# Reading a nanobody interface with ArsR

The target is the regulatory protein ArsR from Fluviicola.

Target sequence: MRAIKPNNYTIEDFQVTIIGEAICHPARKRIVQLLKSNKNLTNTKLSKILNLSKPAITGHLLKLSEANIVDYKYTTHEFKIKLNTNGFNKMEQFIHEIKS

Starting nanobody, numbered sequentially along the chain: QVQLVESGGGSAQPGGSLRLSCAVSGSIPLTSYIGWFRQAPGKQRELVARIYALDGSTNYADSVKGRFTISRDNGWNTVYLQSNSLKPEDSAVYYCNVENIYSSVGLSQNYWGQGTQVTVSS

Computed backbone of the complex, before any changes:
């Protein structure tokens, strides 16, 4: 269990920050693109495609999951991963507000 | 936001069983714990059982080991507590809980259901 540290930031600031952190790595950008283009990807398939260890893939998926960018279903020995484009909604809203 | 709705509470005789359900709405990350706490009158809320979303591993309070089983459905929408061999000391309000852990920003958030009463006759 983690305590929230005192700060001056809003809940919305953390939401955008979590999304930014999730995509702030080229491997995670590639994972998002692969999930958009491919059904039925698993952590094992991503490990092979990206030439990264399964623990490294899991670490990337955890960051994407924190931002609600991926959904998954755990099975006996691997999990299937789906893109959840709604995970980008708060960042999209922020960008629209800034550019308008 | 995560919303939690408990059901399945009620009365039981000693040695009986109840199955609690928690409908989970909203998105939870892989680093979330989903589970059950309980609180008897005059006591602090205590962990009963929880599942770690990433790997499905479970933790149980010593007082319920071997009698209670936590599980979830394939859709990740419902978490169950099968409570067997009930004792009067299991009487409490049972709360569904989700703890989302956001390691990237050093933050966690807890969500609680409304609670469901479990009463085991003495």
């Amino acid at each position: 269990m983690r305590a929230i540290k005192p700060n001056n930031y809003t809940i919305e600031d953390f939401q955008v920050t979590i999304i930014g952190e999730a995509i702030c790595h080229p491997a995670r950008k590639r994972i998002v693109q692969l999930l958009k283009s491919n059904k039925n990807l698993t952590n094992t398939k991503l490990s092979k495609i990206l030439n990264l260890s399964k623990p490294a893939i899991t670490g990337h998926l955890l960051k994407l999951s924190e931002a609600n960018i991926v959904d998954y279903k755990y099975t006996t020995h691997e999990f299937k991963i789906k893109l959840n484009t709604n995970g980008f909604n708060k960042m999209e809203q922020f960008i629209h507000e800034i550019k308008s | 936001q995560v919303q939690l709705v408990e059901s399945g509470g009620g009365s039981a005789q000693p040695g009986g069983s109840l199955r609690l359900s928690c409908a989970v709405s909203g998105s939870i990350p892989l680093t979330s714990y989903i589970g059950w706490f309980r609180q008897a009158p005059g006591k602090q809320r205590e962990l009963v059982a929880r599942i770690y979303a990433l790997d499905g591993s479970t933790n149980y309070a010593d007082s319920v080991k071997g009698r209670f089983t936590i599980s979830r459905d394939n859709g990740w929408n419902t978490v169950y507590l099968q409570s067997n061999s009930l004792k009067p000391e299991d009487s409490a309000v049972y709360y569904c809980n989700v703890e989302n852990i956001y390691s990237s920003v050093g933050l966690s958030q807890n969500y609680w259901g409304q609670g469901t009463q479990v009463t085991v006759s003495s």

All the structures and binding effects described here come from computation rather than experiment.

## 1. Asp55Met + Tyr102Arg

In the starting binder, Asp55 in CDR2 just grazes target Tyr74, while Tyr102 in CDR3 rests against target Ile18 and Glu66. With both substitutions present, predicted binding is diminished. The variant cannot be placed reliably, so there are no contacts to tell us which change is responsible. The starting sequence remains the working design.

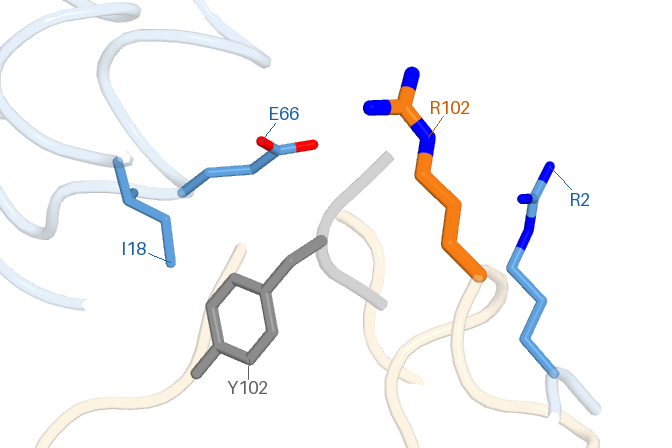
Tyr102Arg laid onto the earlier pose, with the old side chain gray, the new one orange, and target Arg2, Ile18 and Glu66 blue. Each close-up shows one of several predicted models, with close polar atoms joined by dashes; the description keeps to bonds found in a majority of the models.

## 2. Pro29Lys + Asn100Arg

Pro29 in CDR1 leans on target Ser65, and Asn100 in CDR3 has no consistent partner. Relative to the working design, the pair makes a better predicted binder, and both are kept.

The pose shifts. Binder Lys29 forms a salt bridge with target Asp71, and binder Arg100 hydrogen bonds to target Asn68 and the Glu66 backbone. Binder Ser103 adds a bond to Glu66 too. The long, basic side chains probably reach polar partners that the old ones could not, though their shares cannot be separated.

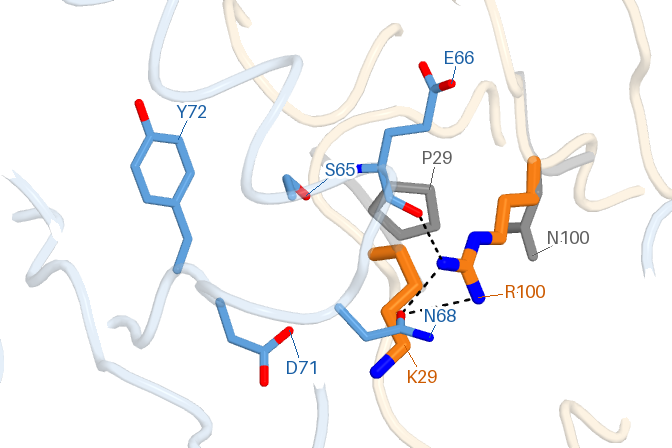
Pro29Lys + Asn100Arg beside target Ser65, Glu66, Asn68 and Asp71.

## 3. Ser104His

Ser104 in CDR3 sits against target Glu21 and hydrogen bonds to target Glu66 through both backbone and side chain. Following Ser104His, the modelled complex shows severely impaired binding. No dependable pose emerges, but an imidazole ring is unlikely to reproduce the bonding geometry of a small hydroxyl.

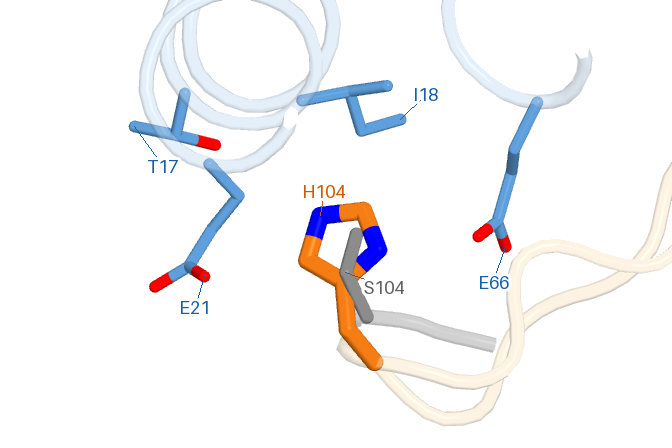
Ser104His near target Thr17, Ile18, Glu21 and Glu66.

## 4. Ile101Pro

Ile101 in CDR3 only brushes target Glu66. In the presence of proline, computed binding appears greatly diminished, and the binder's placement becomes uncertain. So light a contact hardly explains the loss. Proline restricts the backbone and removes its NH, which may distort the loop between the binder's Arg100 and Tyr102.

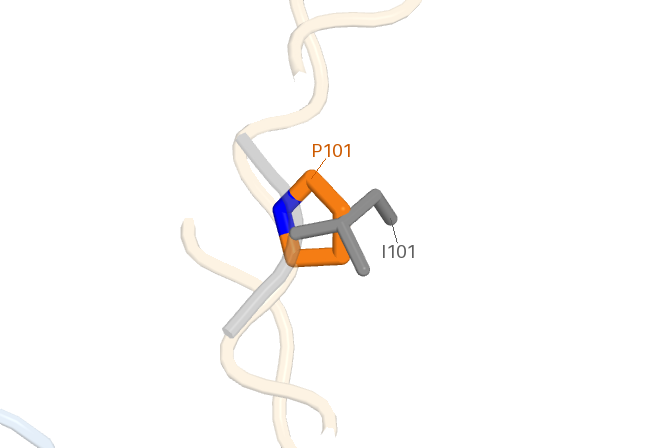
Ile101Pro laid onto the earlier pose, with no target residue near enough to draw.

## 5. Leu54Trp + Tyr102His

Leu54 in CDR2 contacts target Leu62, and binder Tyr102 now lies across target Ile11, Ile18 and Glu66. Compared with the working design, this is a far poorer predicted binder, with no trustworthy pose. Tryptophan may crowd the target helix, and histidine may be too polar for the isoleucines; either could account for it.

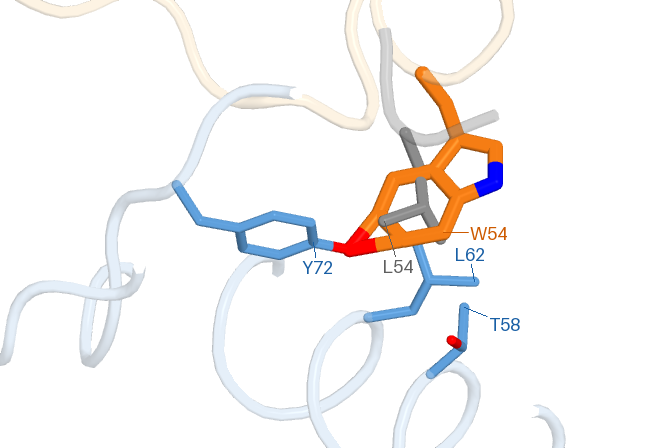
Leu54Trp beside target Thr58, Leu62 and Tyr72.

## 6. Leu30Lys

Leu30 in CDR1 nestles against target Tyr72. After the change to lysine, the complex shows much weaker predicted binding and no well-defined arrangement. The likely cost is putting a charge into the largely nonpolar patch around target Leu61, Leu62 and Tyr72.

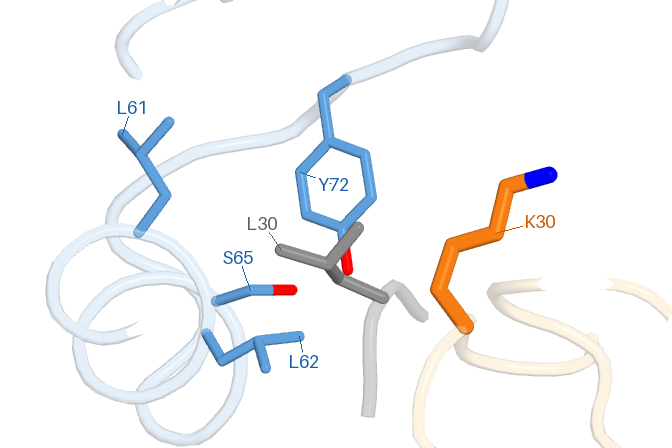
Leu30Lys among target Leu61, Leu62, Ser65 and Tyr72.

## 7. Leu107Ile

Leu107 in CDR3 covers target Ile11 and Phe14. With isoleucine there, modelled binding appears diminished. The new residue retains only Phe14, binder Tyr102 also loses target Ile11, and binder Arg100 loses its bond to target Asn68. Since the two isomers are similarly hydrophobic, side-chain shape seems to matter here.

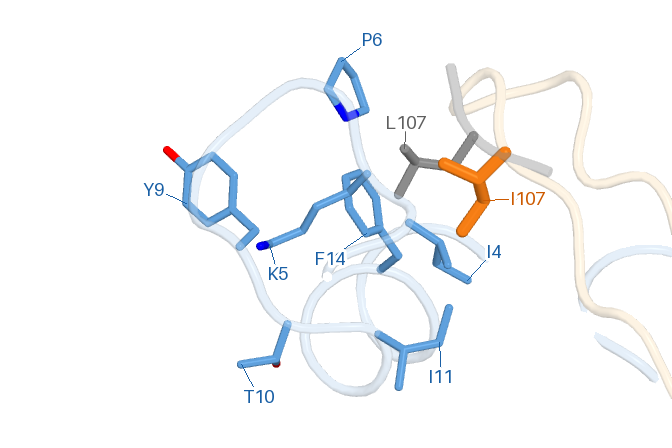
Leu107Ile with nearby target residues, including Tyr9, Ile11 and Phe14.

## 8. Leu107Gly

This substitution removes the same binder side chain from target Ile11 and Phe14 altogether. Against the working design, it is predicted to make a much poorer binder. The pose is unresolved, plausibly because glycine both gives up hydrophobic contact and loosens the loop.

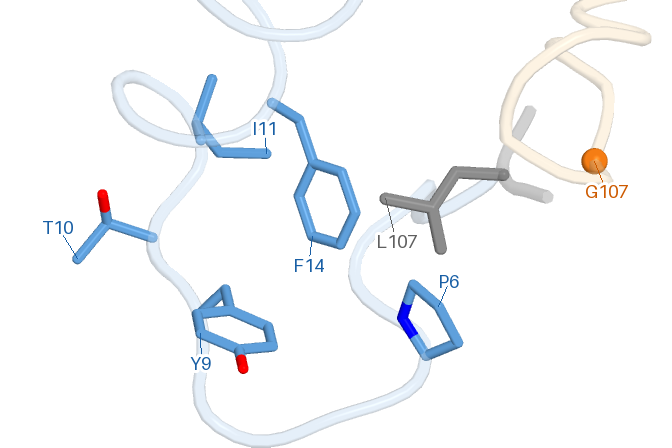
Leu107Gly near target Pro6, Tyr9, Thr10, Ile11 and Phe14.

## 9. Tyr102Leu

Binder Tyr102, which meets target Ile11, Ile18 and Glu66, now changes alone. Following Tyr102Leu, the complex shows impaired computed binding. The placement is too uncertain to read contacts from, but the result suggests that hydrophobicity is not enough and a flat ring spans this surface better.

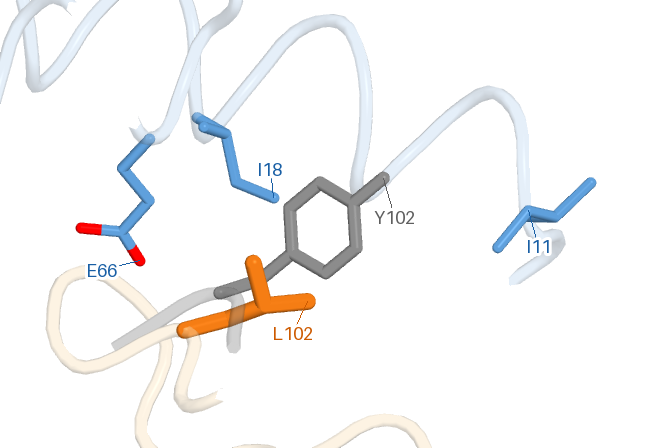
Tyr102Leu beside target Ile11, Ile18 and Glu66.

## 10. Thr31Asn

Thr31 in CDR1 rests on target Leu62. In the presence of Thr31Asn, predicted binding is enhanced, and the substitution joins the working design.

The asparagine itself only skims target Leu62 and Glu66. Elsewhere in the binder, Arg100 gains a bond to the target Ser65 backbone and Leu107 reaches target Lys5, while Ser103 loses a bond to target Glu66. The benefit may be indirect, through a small resettling of the loops.

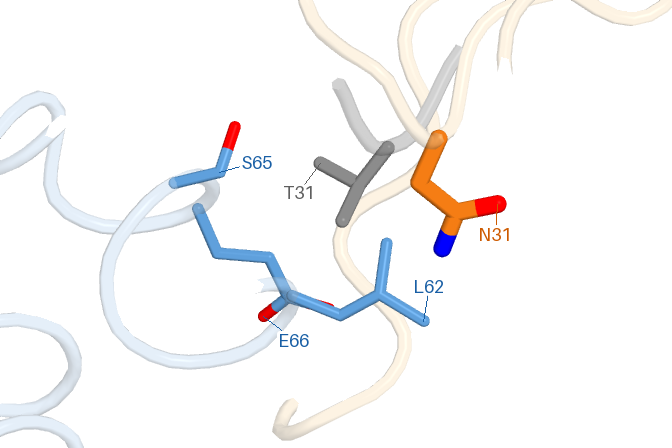
Thr31Asn near target Leu62, Ser65 and Glu66.

## 11. Tyr102Glu + Leu107Gln

Binder Tyr102 contacts target Ile11 and Ile18, and binder Leu107 contacts target Lys5, Ile11 and Phe14. Relative to the working design, the pair gives a far poorer predicted binder. No convincing pose is found, consistent with two polar groups, one of them charged, being ill suited to this hydrophobic face.

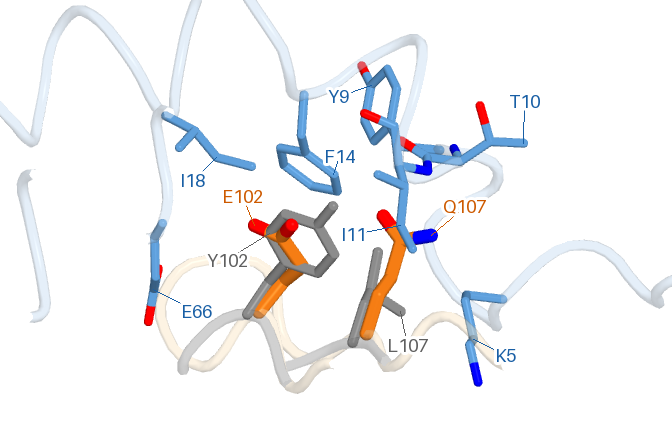
Tyr102Glu + Leu107Gln laid onto the earlier pose, near target Lys5, Ile11, Phe14, Ile18 and Glu66.

## 12. Tyr102Phe

Here binder Tyr102, lying on target Ile11 and Ile18, loses just its hydroxyl. The modelled complex shows essentially unchanged binding, and tyrosine stays in the working design. Phenylalanine holds both isoleucines and touches target Glu66, while binder Leu107 lets go of target Lys5. The ring apparently does the work.

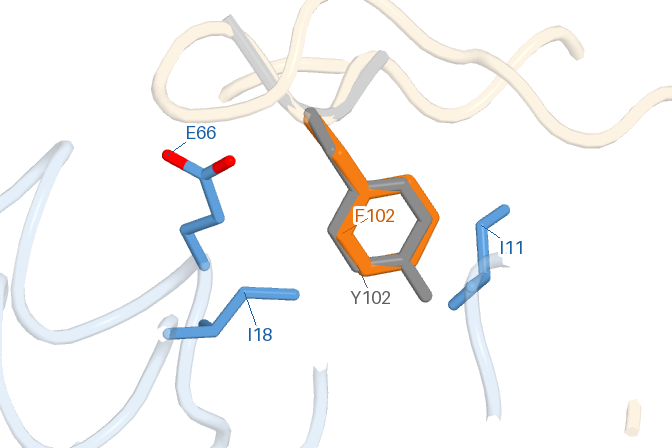
Tyr102Phe beside target Ile11, Ile18 and Glu66.

## 13. Ser27Thr + Ser104Gly

Ser27 in CDR1 is in marginal contact with target Asp71, and binder Ser104 makes its two bonds to target Glu66. With these substitutions, computed binding appears diminished.

The threonine finds no lasting partner, and the glycine only grazes target Glu21, Lys63 and Glu66. Binder Leu30 and Asn31 gain hydrogen bonds, but binder Arg100 loses one to target Ser65. Losing the serine's grip on Glu66 is a plausible cause, though it is not isolated.

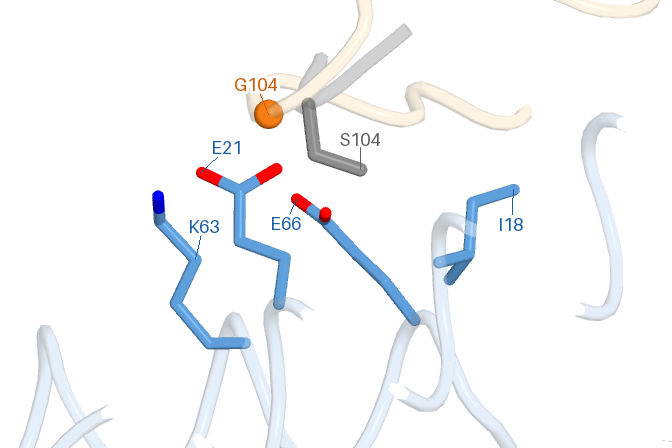
Ser104Gly near target Ile18, Glu21, Lys63 and Glu66.

## 14. Leu54Gly

Binder Leu54 presses on target Thr58 and Leu62. Compared with the working design, Leu54Gly makes a far better predicted binder, and it is carried forward.

Glycine scarcely reaches either residue. However, binder Leu30 now settles on target Ser65 and bonds to it through its backbone, and binder Asn31 bonds to the same serine. The leucine may have been propping CDR1 away from the helix, or glycine may allow a more comfortable CDR2 turn.

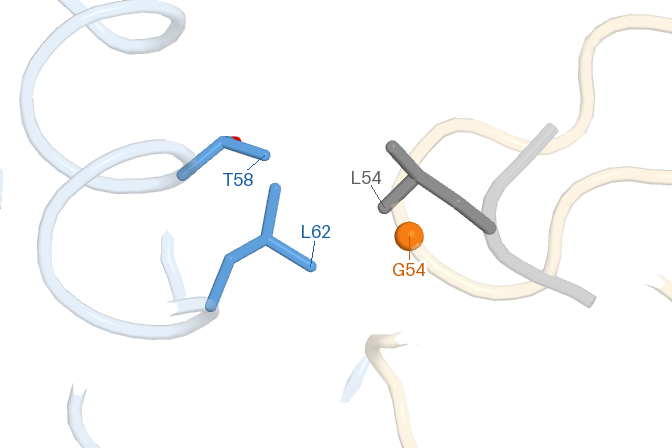
Leu54Gly beside target Thr58 and Leu62.

## 15. Gly106Glu + Leu107Tyr

Gly106 in CDR3 makes no persistent contact, while binder Leu107 sits on target Ile11 and Phe14. Following both changes, the complex shows sharply impaired predicted binding.

The glutamate finds no partner, and the tyrosine contacts target Ile4 instead. Binder Tyr102 and Gln109 both lose target Ile11. This stretch of CDR3 seems to lift off its hydrophobic patch, whether from added bulk or the loss of glycine's flexibility.

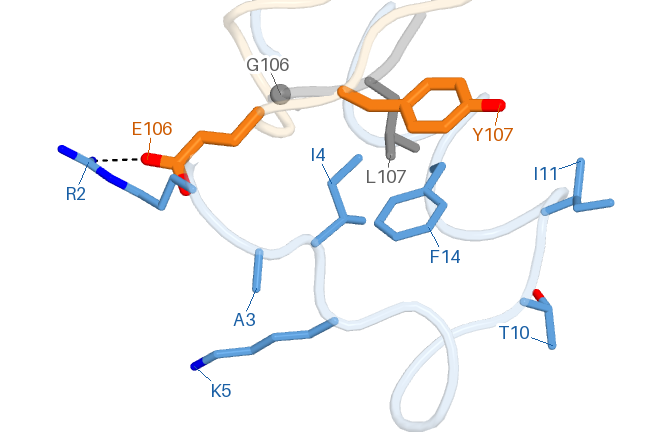
Gly106Glu + Leu107Tyr with target residues including Ile4, Ile11 and Phe14.

## 16. Gly54Leu + Ser104Leu

Binder Gly54 lightly touches target Thr58 and Leu62; binder Ser104 meets target Glu21 and bonds twice to target Glu66. With leucine at both sites, modelled binding appears greatly diminished.

Binder Leu54 regains its old contacts, while binder Asn31 shifts from target Ser65 to Leu62 and Glu66. Binder Leu104 contacts target Glu21, Ala22, Lys63 and Glu66 but keeps only the backbone bond. Reversing variant 14 could explain much of the loss, so the cost of Ser104Leu itself is unclear.

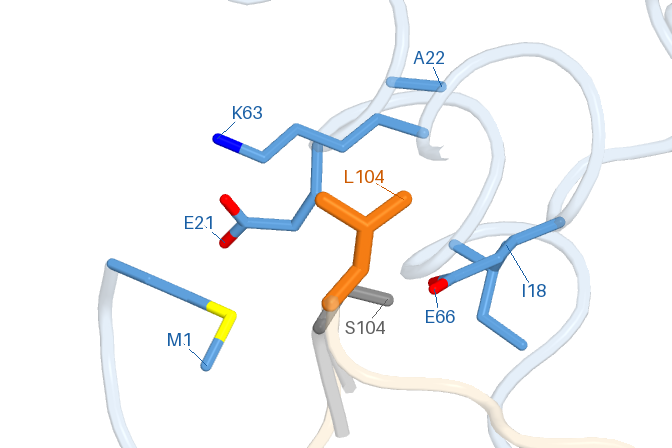
Ser104Leu near target Glu21, Ala22, Lys63 and Glu66.

## 17. Ala53Ile + Tyr102Phe

Ala53 in CDR2 only just reaches target Tyr72, and binder Tyr102 covers target Ile11, Ile18 and Glu66. Relative to the working design, the pair makes a better predicted binder, and both are adopted.

The isoleucine fits against target Tyr72 and Phe79, while phenylalanine keeps the tyrosine's contacts. New hydrogen bonds join the binder's Ile28 backbone to target Tyr72, and its framework Arg72 to target Tyr74. Because Tyr102Phe alone is neutral in an earlier background, the isoleucine's fit on this aromatic surface is the likelier source of the gain.

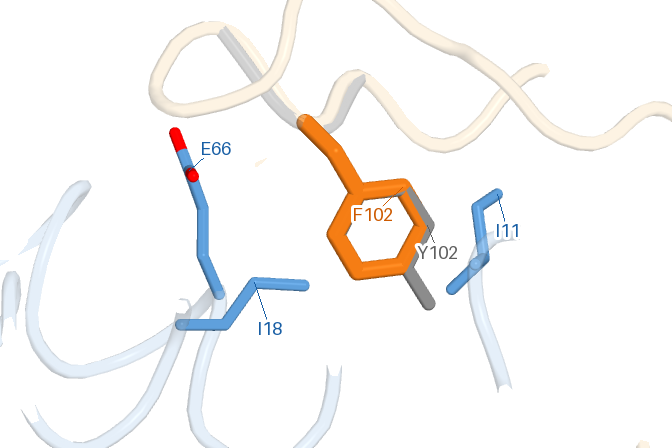
Tyr102Phe with target Ile11, Ile18 and Glu66.

## 18. Asn31Asp + Phe102Tyr

Binder Asn31 bonds to target Ser65 and lies against it and Glu66; binder Phe102 spans target Ile11, Ile18 and Glu66. After these substitutions, the complex shows heavily impaired computed binding.

Tyrosine preserves the ring's contacts, but aspartate merely brushes target Leu62. In the binder, Leu30 loses its bond to target Ser65, Tyr52 leaves target Leu62, and Ile53 leaves target Phe79. Suspicion falls on the aspartate, which lacks the amide's hydrogen bond donor and brings negative charge near target Glu66.

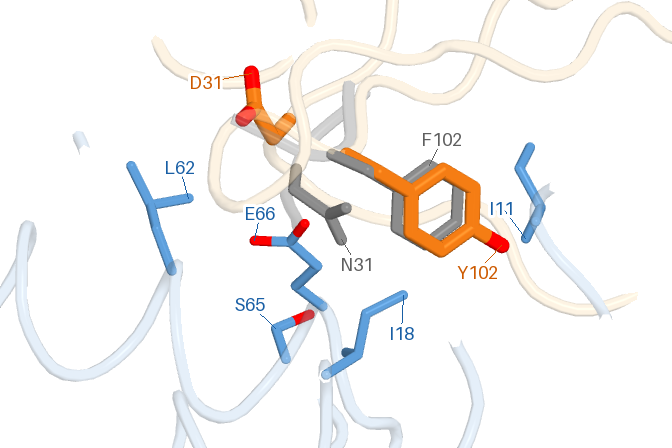
Asn31Asp + Phe102Tyr near target Ile11, Ile18, Leu62, Ser65 and Glu66.

## 19. Asn31Gly

This time binder Asn31 changes alone, removing the side chain that meets target Ser65 and Glu66. In the presence of glycine, predicted binding is greatly diminished.

Only a faint contact with target Leu62 remains, and binder Tyr52 and Ile53 again lose target Leu62 and Phe79, respectively. No charge is introduced, so the amide itself probably matters, helping to seat CDR1 and CDR2 together.

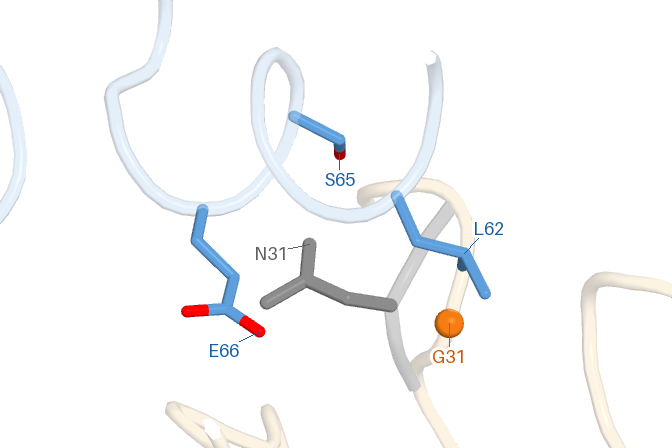
Asn31Gly beside target Leu62, Ser65 and Glu66.

## What ArsR wants from a binder

The best design is variant 17, carrying Pro29Lys + Thr31Asn + Ala53Ile + Leu54Gly + Asn100Arg + Tyr102Phe. It is predicted to bind far better than the starting nanobody, with a confidently modelled interface.

Final sequence: QVQLVESGGGSAQPGGSLRLSCAVSGSIKLNSYIGWFRQAPGKQRELVARIYIGDGSTNYADSVKGRFTISRDNGWNTVYLQSNSLKPEDSAVYYCNVERIFSSVGLSQNYWGQGTQVTVSS

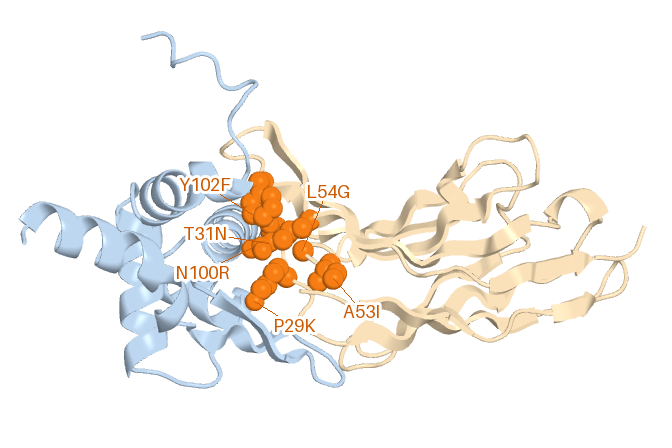
The whole final complex, with the target pale blue, the binder pale orange, and side chains that differ from the start as orange spheres.

The predictions favor a polar center flanked by two hydrophobic patches. At the center, target Ser65, Glu66 and Asn68 are best served by an amide at binder position 31, an arginine at 100, and small hydroxyls at 103 and 104. Binder Lys29, introduced together with the arginine, pairs with target Asp71.

On one flank, target Ile11, Phe14 and Ile18 favor phenylalanine or tyrosine at binder position 102 and leucine at 107, alongside the unvaried binder Val105. On the other, target Leu61, Leu62, Tyr72 and Phe79 favor aliphatic side chains at binder positions 30 and 53, with glycine at 54.

The predictions argue against charged or strongly polar groups on either patch, bulk at binder positions 54 and 104, proline at 101, and replacing the binder's Asn31 or Leu107, even with a close chemical relative. They also caution against judging a residue by its own contacts alone, since trimming one side chain can let its neighbors sit better.